Side-chain swaps in a minibinder against a methyltransferase DNA-binding domain

A surface that mixes an exposed tryptophan, open loop backbone and several basic side chains poses a chemical problem: a binder has to cover the nonpolar parts while finding partners for the polar groups it shields from water. The site here belonged to a methylated-DNA-[protein]-cysteine S-methyltransferase DNA binding domain-containing protein from the Terrabacteria group, and the binder was a helical miniprotein of 65 residues. All structures and binding outcomes were computed predictions, and none was measured.

Target sequence: MDLIGGQRQGRESRIPGIIERIRSIPRGCVQTYGGIDPEAPRLVGRVLATTHLGLPWHRVVRADGTIPKGVVQRRLLAKEGVPMHGDRVDLDRARAQDPRRPRQTPTHA

Starting binder: MEEEVREMVEDFLEDSGDTSRGMVYNLASSFAEFVGEERGVAASAIFPEVLRLTEETAAEYKASQ

This is the structural model for those sequences.
């Protein structure tokens, strides 16, 4: 972590992008930790734990659709209308568009 | 409102145990939106009280560990 010099490229440089991607998850959608930052999914969790920004933490789920923060996270998602299969999020329907993988040209906000 | 917020915080902590300050703040933000929508009030109008309740409940949980 100690490079140094003209840039703090490691974890600190990733944080603004992580925050922006979390904020961008629309109501009714989710994203996975790896979908937010595939190179630093653990840093995504740390951003949620350490920032005082009011991030929509409940919209971040595991890659298999399981919900890391239990019943409250599920209740928040259900109120937003997030598609579910039992106790898991239906990622095929609920996942926000991966900004790094354009699949279709969405024209929405 | 107080009872609902405390219940939600307790349920969250029972499942996750996460009392970190950033998470507590994010939790309060989400709860203010959730409760505000239920009651037809702006989340910003209730956020200070929701935050206070969330922080108090998390502190009580942490003290009981």

In the starting model, the binder's first two helices met the target around its Trp57. Helix 1 lay against target residues Lys69 to Val72, while helix 2 followed the stretch from Leu48 to Trp57 and reached Leu76, Lys79 and Arg27.

The first trial, p.Asp11Ala, ranked better than the start and was carried forward. Both side chains, on helix 1, only grazed the target's Val71 and Val72, and elsewhere binder Glu37 gained a salt bridge to target Lys79. The local contacts explained little, though alanine's greater helix propensity may have helped.

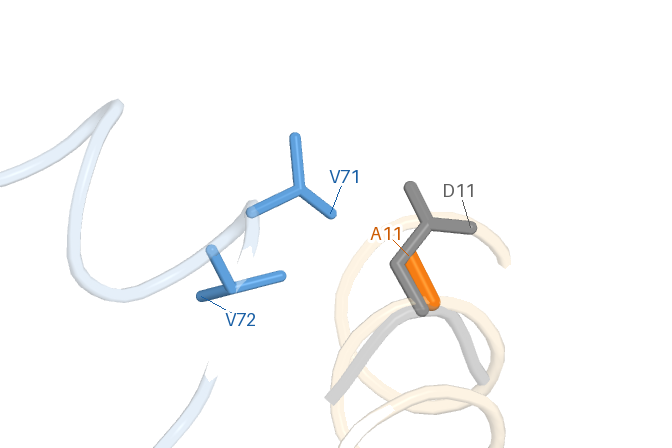
The p.Asp11Ala swap, with the old side chain in gray, the new one in orange and target Val71 and Val72 in blue. Here and below, any dashes link polar atoms that lie close in one sampled model; the text counts only contacts that most of the models share.

On that background, p.Arg21Ser was expected to enhance affinity greatly and joined the best design so far. Arginine, at the start of helix 2, had rested against the target's His52, whereas serine hydrogen-bonded to it. A short hydroxyl probably suited the imidazole better than a long, flexible cation did.

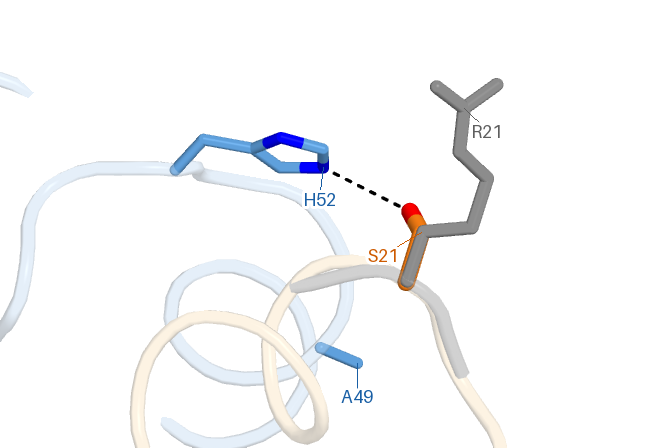
The p.Arg21Ser swap beside target Ala49 and His52.

Next, p.Phe12Asp ranked far worse and was dropped. The phenylalanine on helix 1 had packed against the target's Trp57, Lys69 and Val72, and with aspartate the binder could not be placed reliably. A small carboxylate was presumably a poor cover for that largely nonpolar patch.

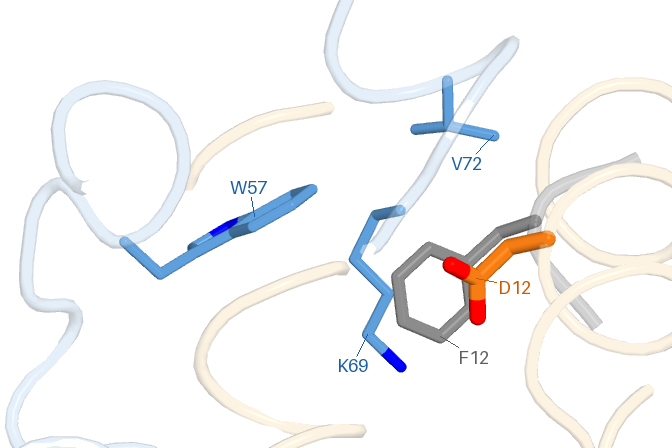
The p.Phe12Asp swap with target Trp57, Lys69 and Val72.

The swap p.Asp15Gln was expected to reduce affinity sharply. Aspartate on helix 1 had touched the target's Gly70 and hydrogen-bonded to the Val71 backbone; glutamine kept both contacts and added packing on Val71. The contacts therefore did not explain the loss. One possibility was that a compact negative charge better suited the start of the target helix there.

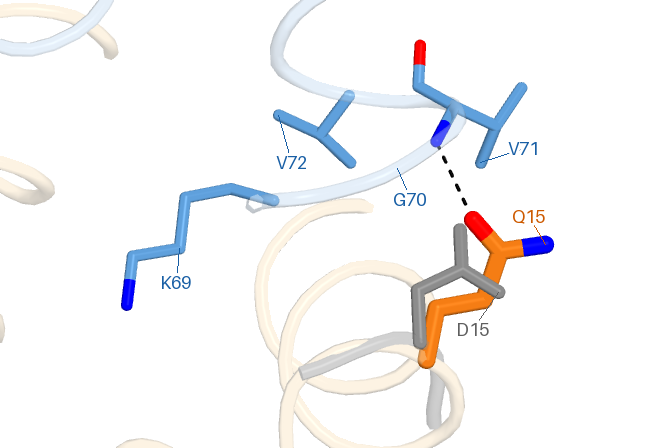
The p.Asp15Gln swap against target Lys69 to Val72.

The pair p.Phe12Val/p.Ser30Ala ranked far below the best design so far and gave no dependable model of the complex. It removed both the aromatic ring against the target's Trp57 and the helix 2 hydroxyl bonded to that residue. This trial could not divide the cost between them.

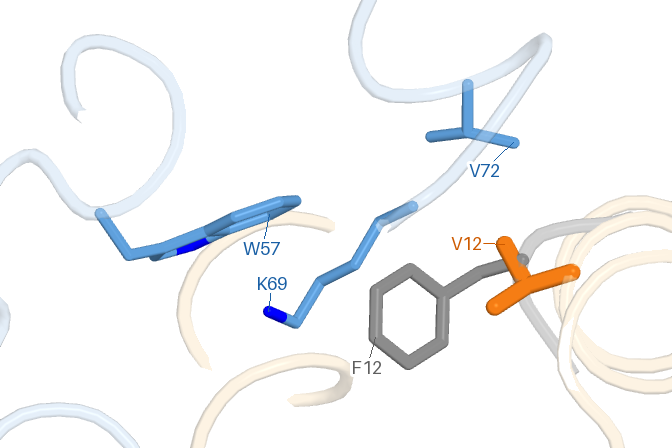
The p.Phe12Val swap with target Trp57, Lys69 and Val72.

With p.Ser16Leu, the design again ranked far worse. Serine, at the end of helix 1, had lain against the target's Lys69. Leucine may have been too bulky for that corner, but there was no trustworthy pose in which to check.

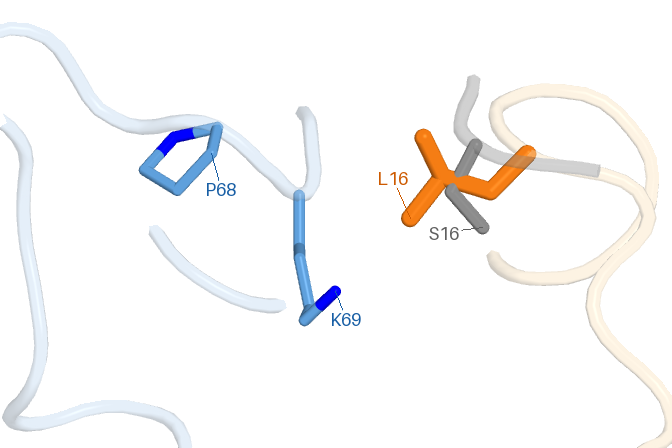
The p.Ser16Leu swap near target Pro68 and Lys69.

In helix 2, p.Leu27Tyr was expected to reduce affinity substantially. Tyrosine packed against the target's Trp57 as leucine had, but the surroundings shifted. Although some contacts formed, binder Ser16 left target Lys69 and binder Glu37 lost its salt bridge to target Lys79. The larger, more polar ring probably fitted only by displacing its neighbours.

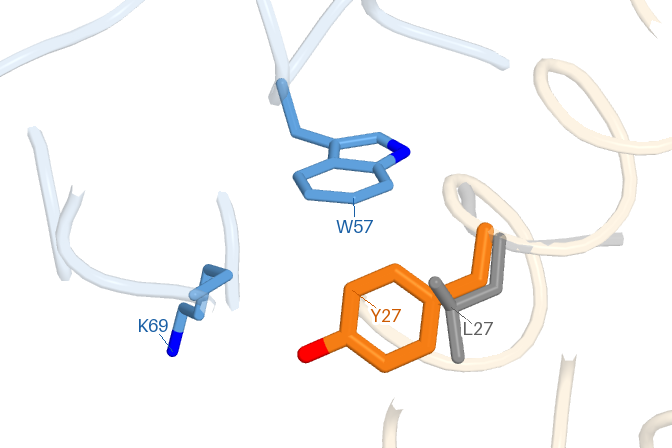
The p.Leu27Tyr swap with target Trp57 and Lys69.

The combination p.Asp15Gln/p.Ser21Lys ranked far worse. Glutamine again kept the bond to the target's Val71 backbone, while lysine replaced serine's hydrogen bond to target His52 with simple packing. Binder Glu33 also came near the like-charged target Glu80. Since the glutamine had been very costly alone, lysine's share remained unknown.

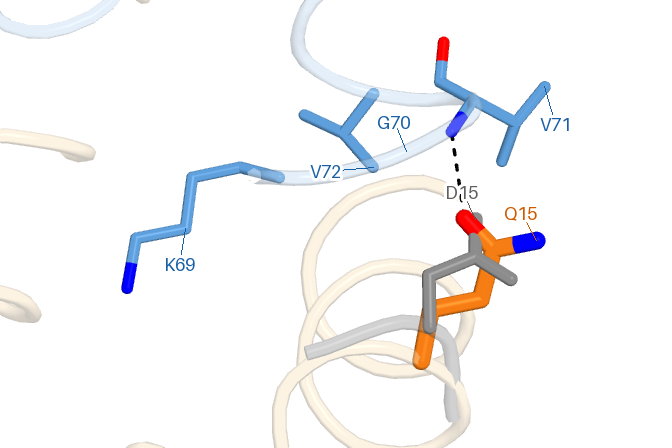
The p.Asp15Gln swap from this pair, beside target Lys69 to Val72.

Back on helix 1, p.Ala11Glu left the ranking essentially unchanged, so alanine stayed. Glutamate reached farther, packing on the target's Val72 and forming a salt bridge with Arg75. The cost of desolvating and ordering it may have cancelled those gains. Its tolerance also suggested that charge alone had not been the original aspartate's drawback.

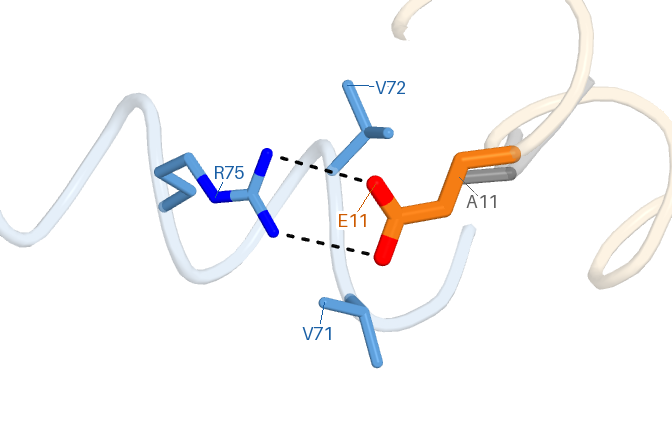
The p.Ala11Glu swap with target Val71, Val72 and Arg75.

Tried alone, p.Ser30Ala was expected to reduce affinity greatly. Alanine still touched the target's Trp57 but could not hydrogen-bond to it, and among other shifts the backbone bond between binder Met23 and target Leu48 disappeared. The hydroxyl seemed to help hold helix 2 in register.

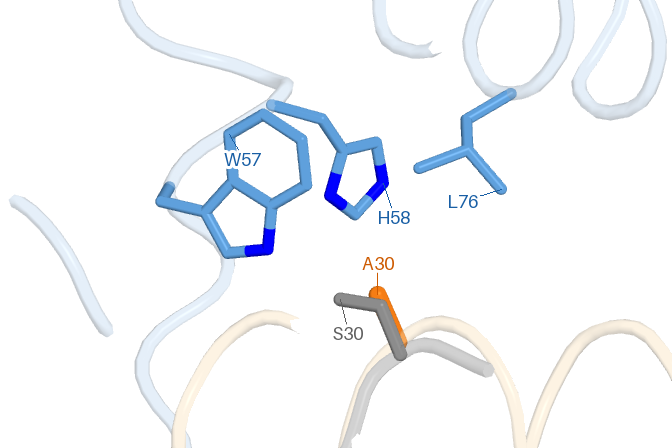
The p.Ser30Ala swap among target Trp57, His58 and Leu76.

One residue earlier, p.Ser29Ala ranked about level with the best design so far and was not kept. Either side chain sat against the target's Gly54, so this hydroxyl, with no hydrogen bond to the target, appeared dispensable.

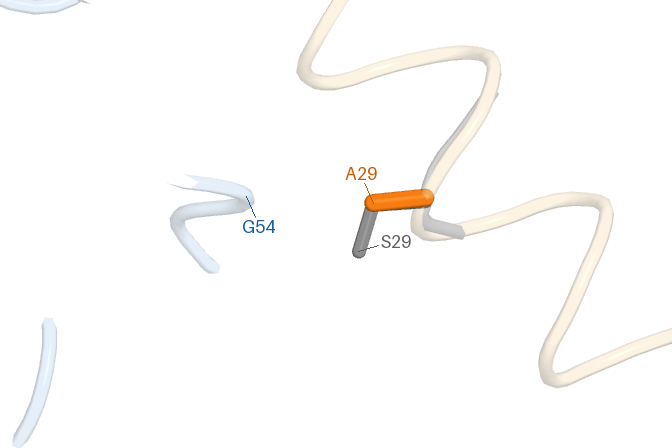
The p.Ser29Ala swap next to target Gly54.

The double swap p.Ser20Val/p.Asn26Asp ranked far worse. In the binder's loop, valine lost serine's contact with target Ala49. On helix 2, asparagine had bonded to the target backbone at Leu48, Gly54 and Leu55; aspartate bonded instead to Thr51 and the backbone of Leu53 and Gly54. A carboxylate cannot donate hydrogen bonds to carbonyls as an amide can, which plausibly mattered, although neither swap was isolated.

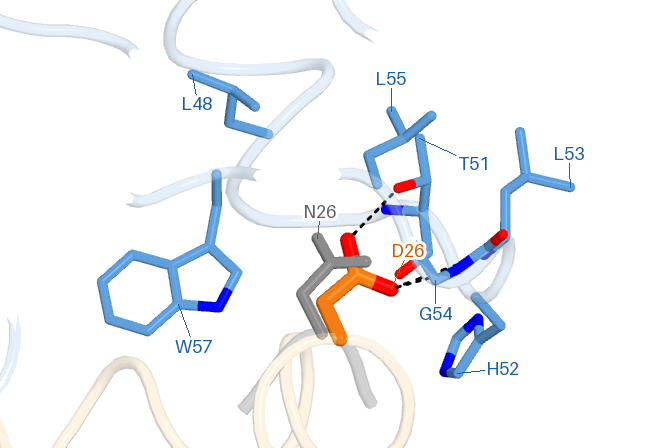
The p.Asn26Asp swap with target Leu48, Thr51 to Leu55, and Trp57.

For p.Ala11Ile/p.Ser20Leu, a large reduction in affinity was expected, and no reliable complex emerged. Two small residues, one skimming the target's Val71 and Val72 and one touching its Ala49, had become bulky. Branching in the helix or crowding in the loop could have been responsible.

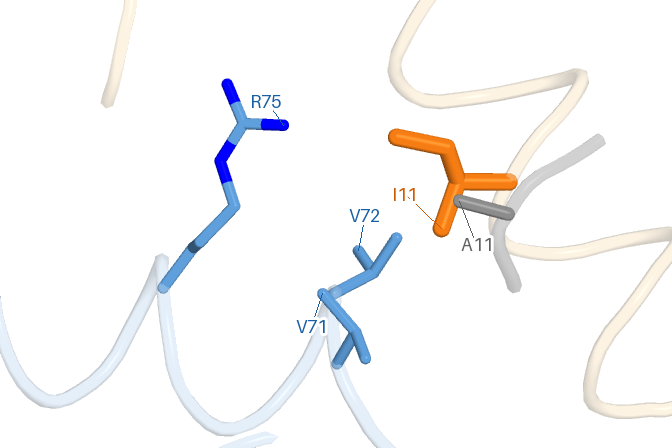
The p.Ala11Ile swap near target Val71, Val72 and Arg75.

The single swap p.Ala11Met ranked worse. Methionine packed against the target's Val72, which alanine had hardly reached, so the contacts offered no clear reason. Extra nonpolar contact from this position apparently earned nothing.

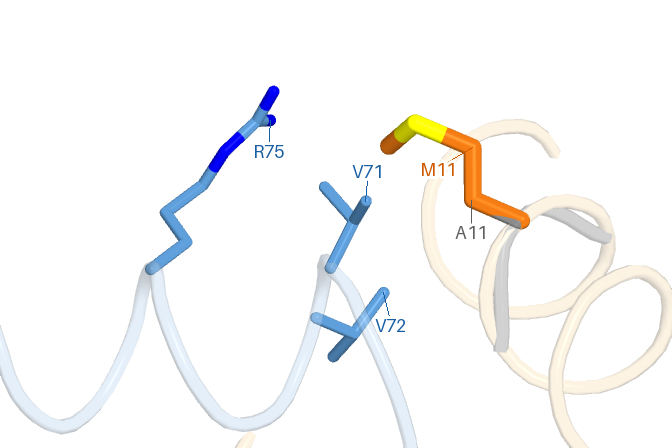
The p.Ala11Met swap facing target Val71, Val72 and Arg75.

Then p.Phe31Leu/p.Glu55Arg ranked far better and became the best design so far. On helix 2, leucine only brushed the target's Val72, where phenylalanine had packed, and binder Met8 now lay against that valine. Binder Asn26 gained a bond to the target's Thr51 backbone and binder Ser30 packed on target Trp57, though the salt bridge to target Lys79 was lost. Position 55, on helix 3, made no lasting target contact with either side chain. Leucine may have let the helices settle, or arginine may have helped the acidic binder's fold or charge balance; the trial did not separate them.

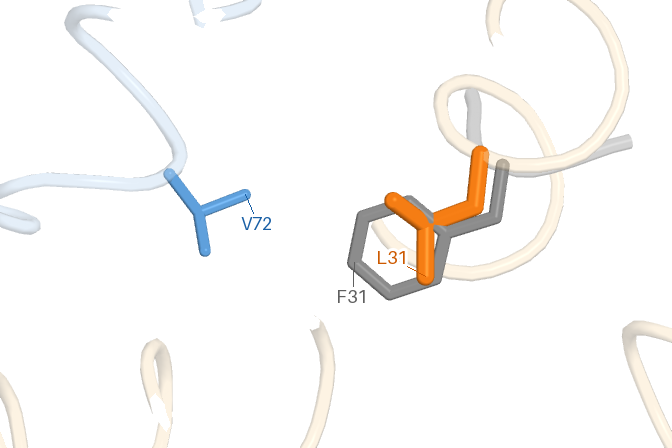
The p.Phe31Leu swap beside target Val72.

Made on that new background, p.Tyr25Ser was expected to reduce affinity. The tyrosine on helix 2 had spanned the target's His52, Leu53 and Gly54, whereas serine reached only His52. Reduced coverage of that loop was the likely cost.

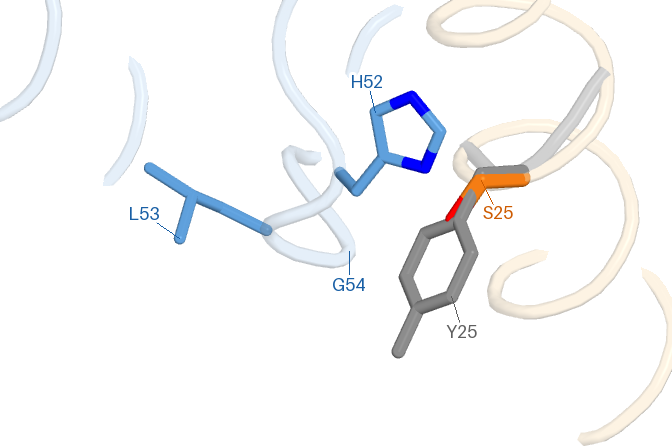
The p.Tyr25Ser swap with target His52, Leu53 and Gly54.

In the binder's loop, p.Asp18Tyr ranked far worse. Aspartate's salt bridge with the target's Lys69 gave way to plain packing, binder Ser16 lost touch with that lysine, and the bonds around target Ala49 rearranged. The carboxylate had probably both paired the charge and helped position the loop.

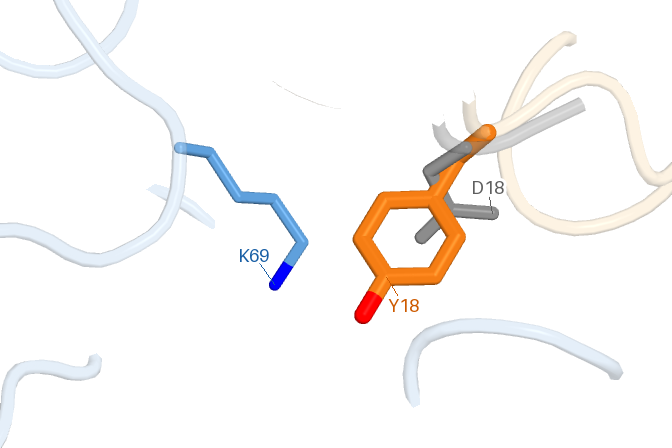
The p.Asp18Tyr swap next to target Lys69.

The best design overall carried p.Asp11Ala/p.Arg21Ser/p.Phe31Leu/p.Glu55Arg. It ranked far better than the start, and its interface was predicted with confidence.

Final sequence: MEEEVREMVEAFLEDSGDTSSGMVYNLASSLAEFVGEERGVAASAIFPEVLRLTRETAAEYKASQ

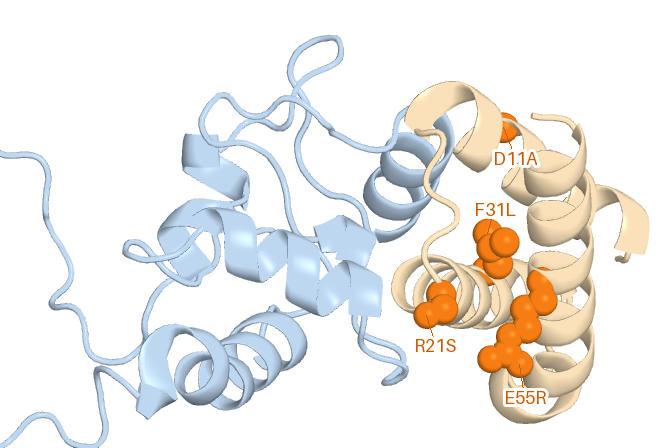
The whole final complex, with the target in pale blue, the binder in pale orange and side chains that differ from the start as orange spheres.

The predictions favored a binder that surrounded the target's Trp57 with an aromatic Phe12, aliphatic Met23 and Leu27, and the hydroxyl of Ser30. Along the target's His52 loop they favored a small hydrogen-bonding Ser21 and a broad Tyr25, and probably the amide of Asn26, which was changed only in a pair. Near the target's Lys69 to Val71, they preferred short acids at binder positions 15 and 18 and a small Ser16. Binder Phe34 and Glu37 held the far edge but, like Met23, were never varied.

Alanine or glutamate served at binder position 11 and serine or alanine at 29, while Leu31 and Arg55 were favored as a pair. The predictions argued against added bulk at 16, 27 and possibly 20, against an acid at 12, and against trading the polar interactions at 18 and 30 for packing alone.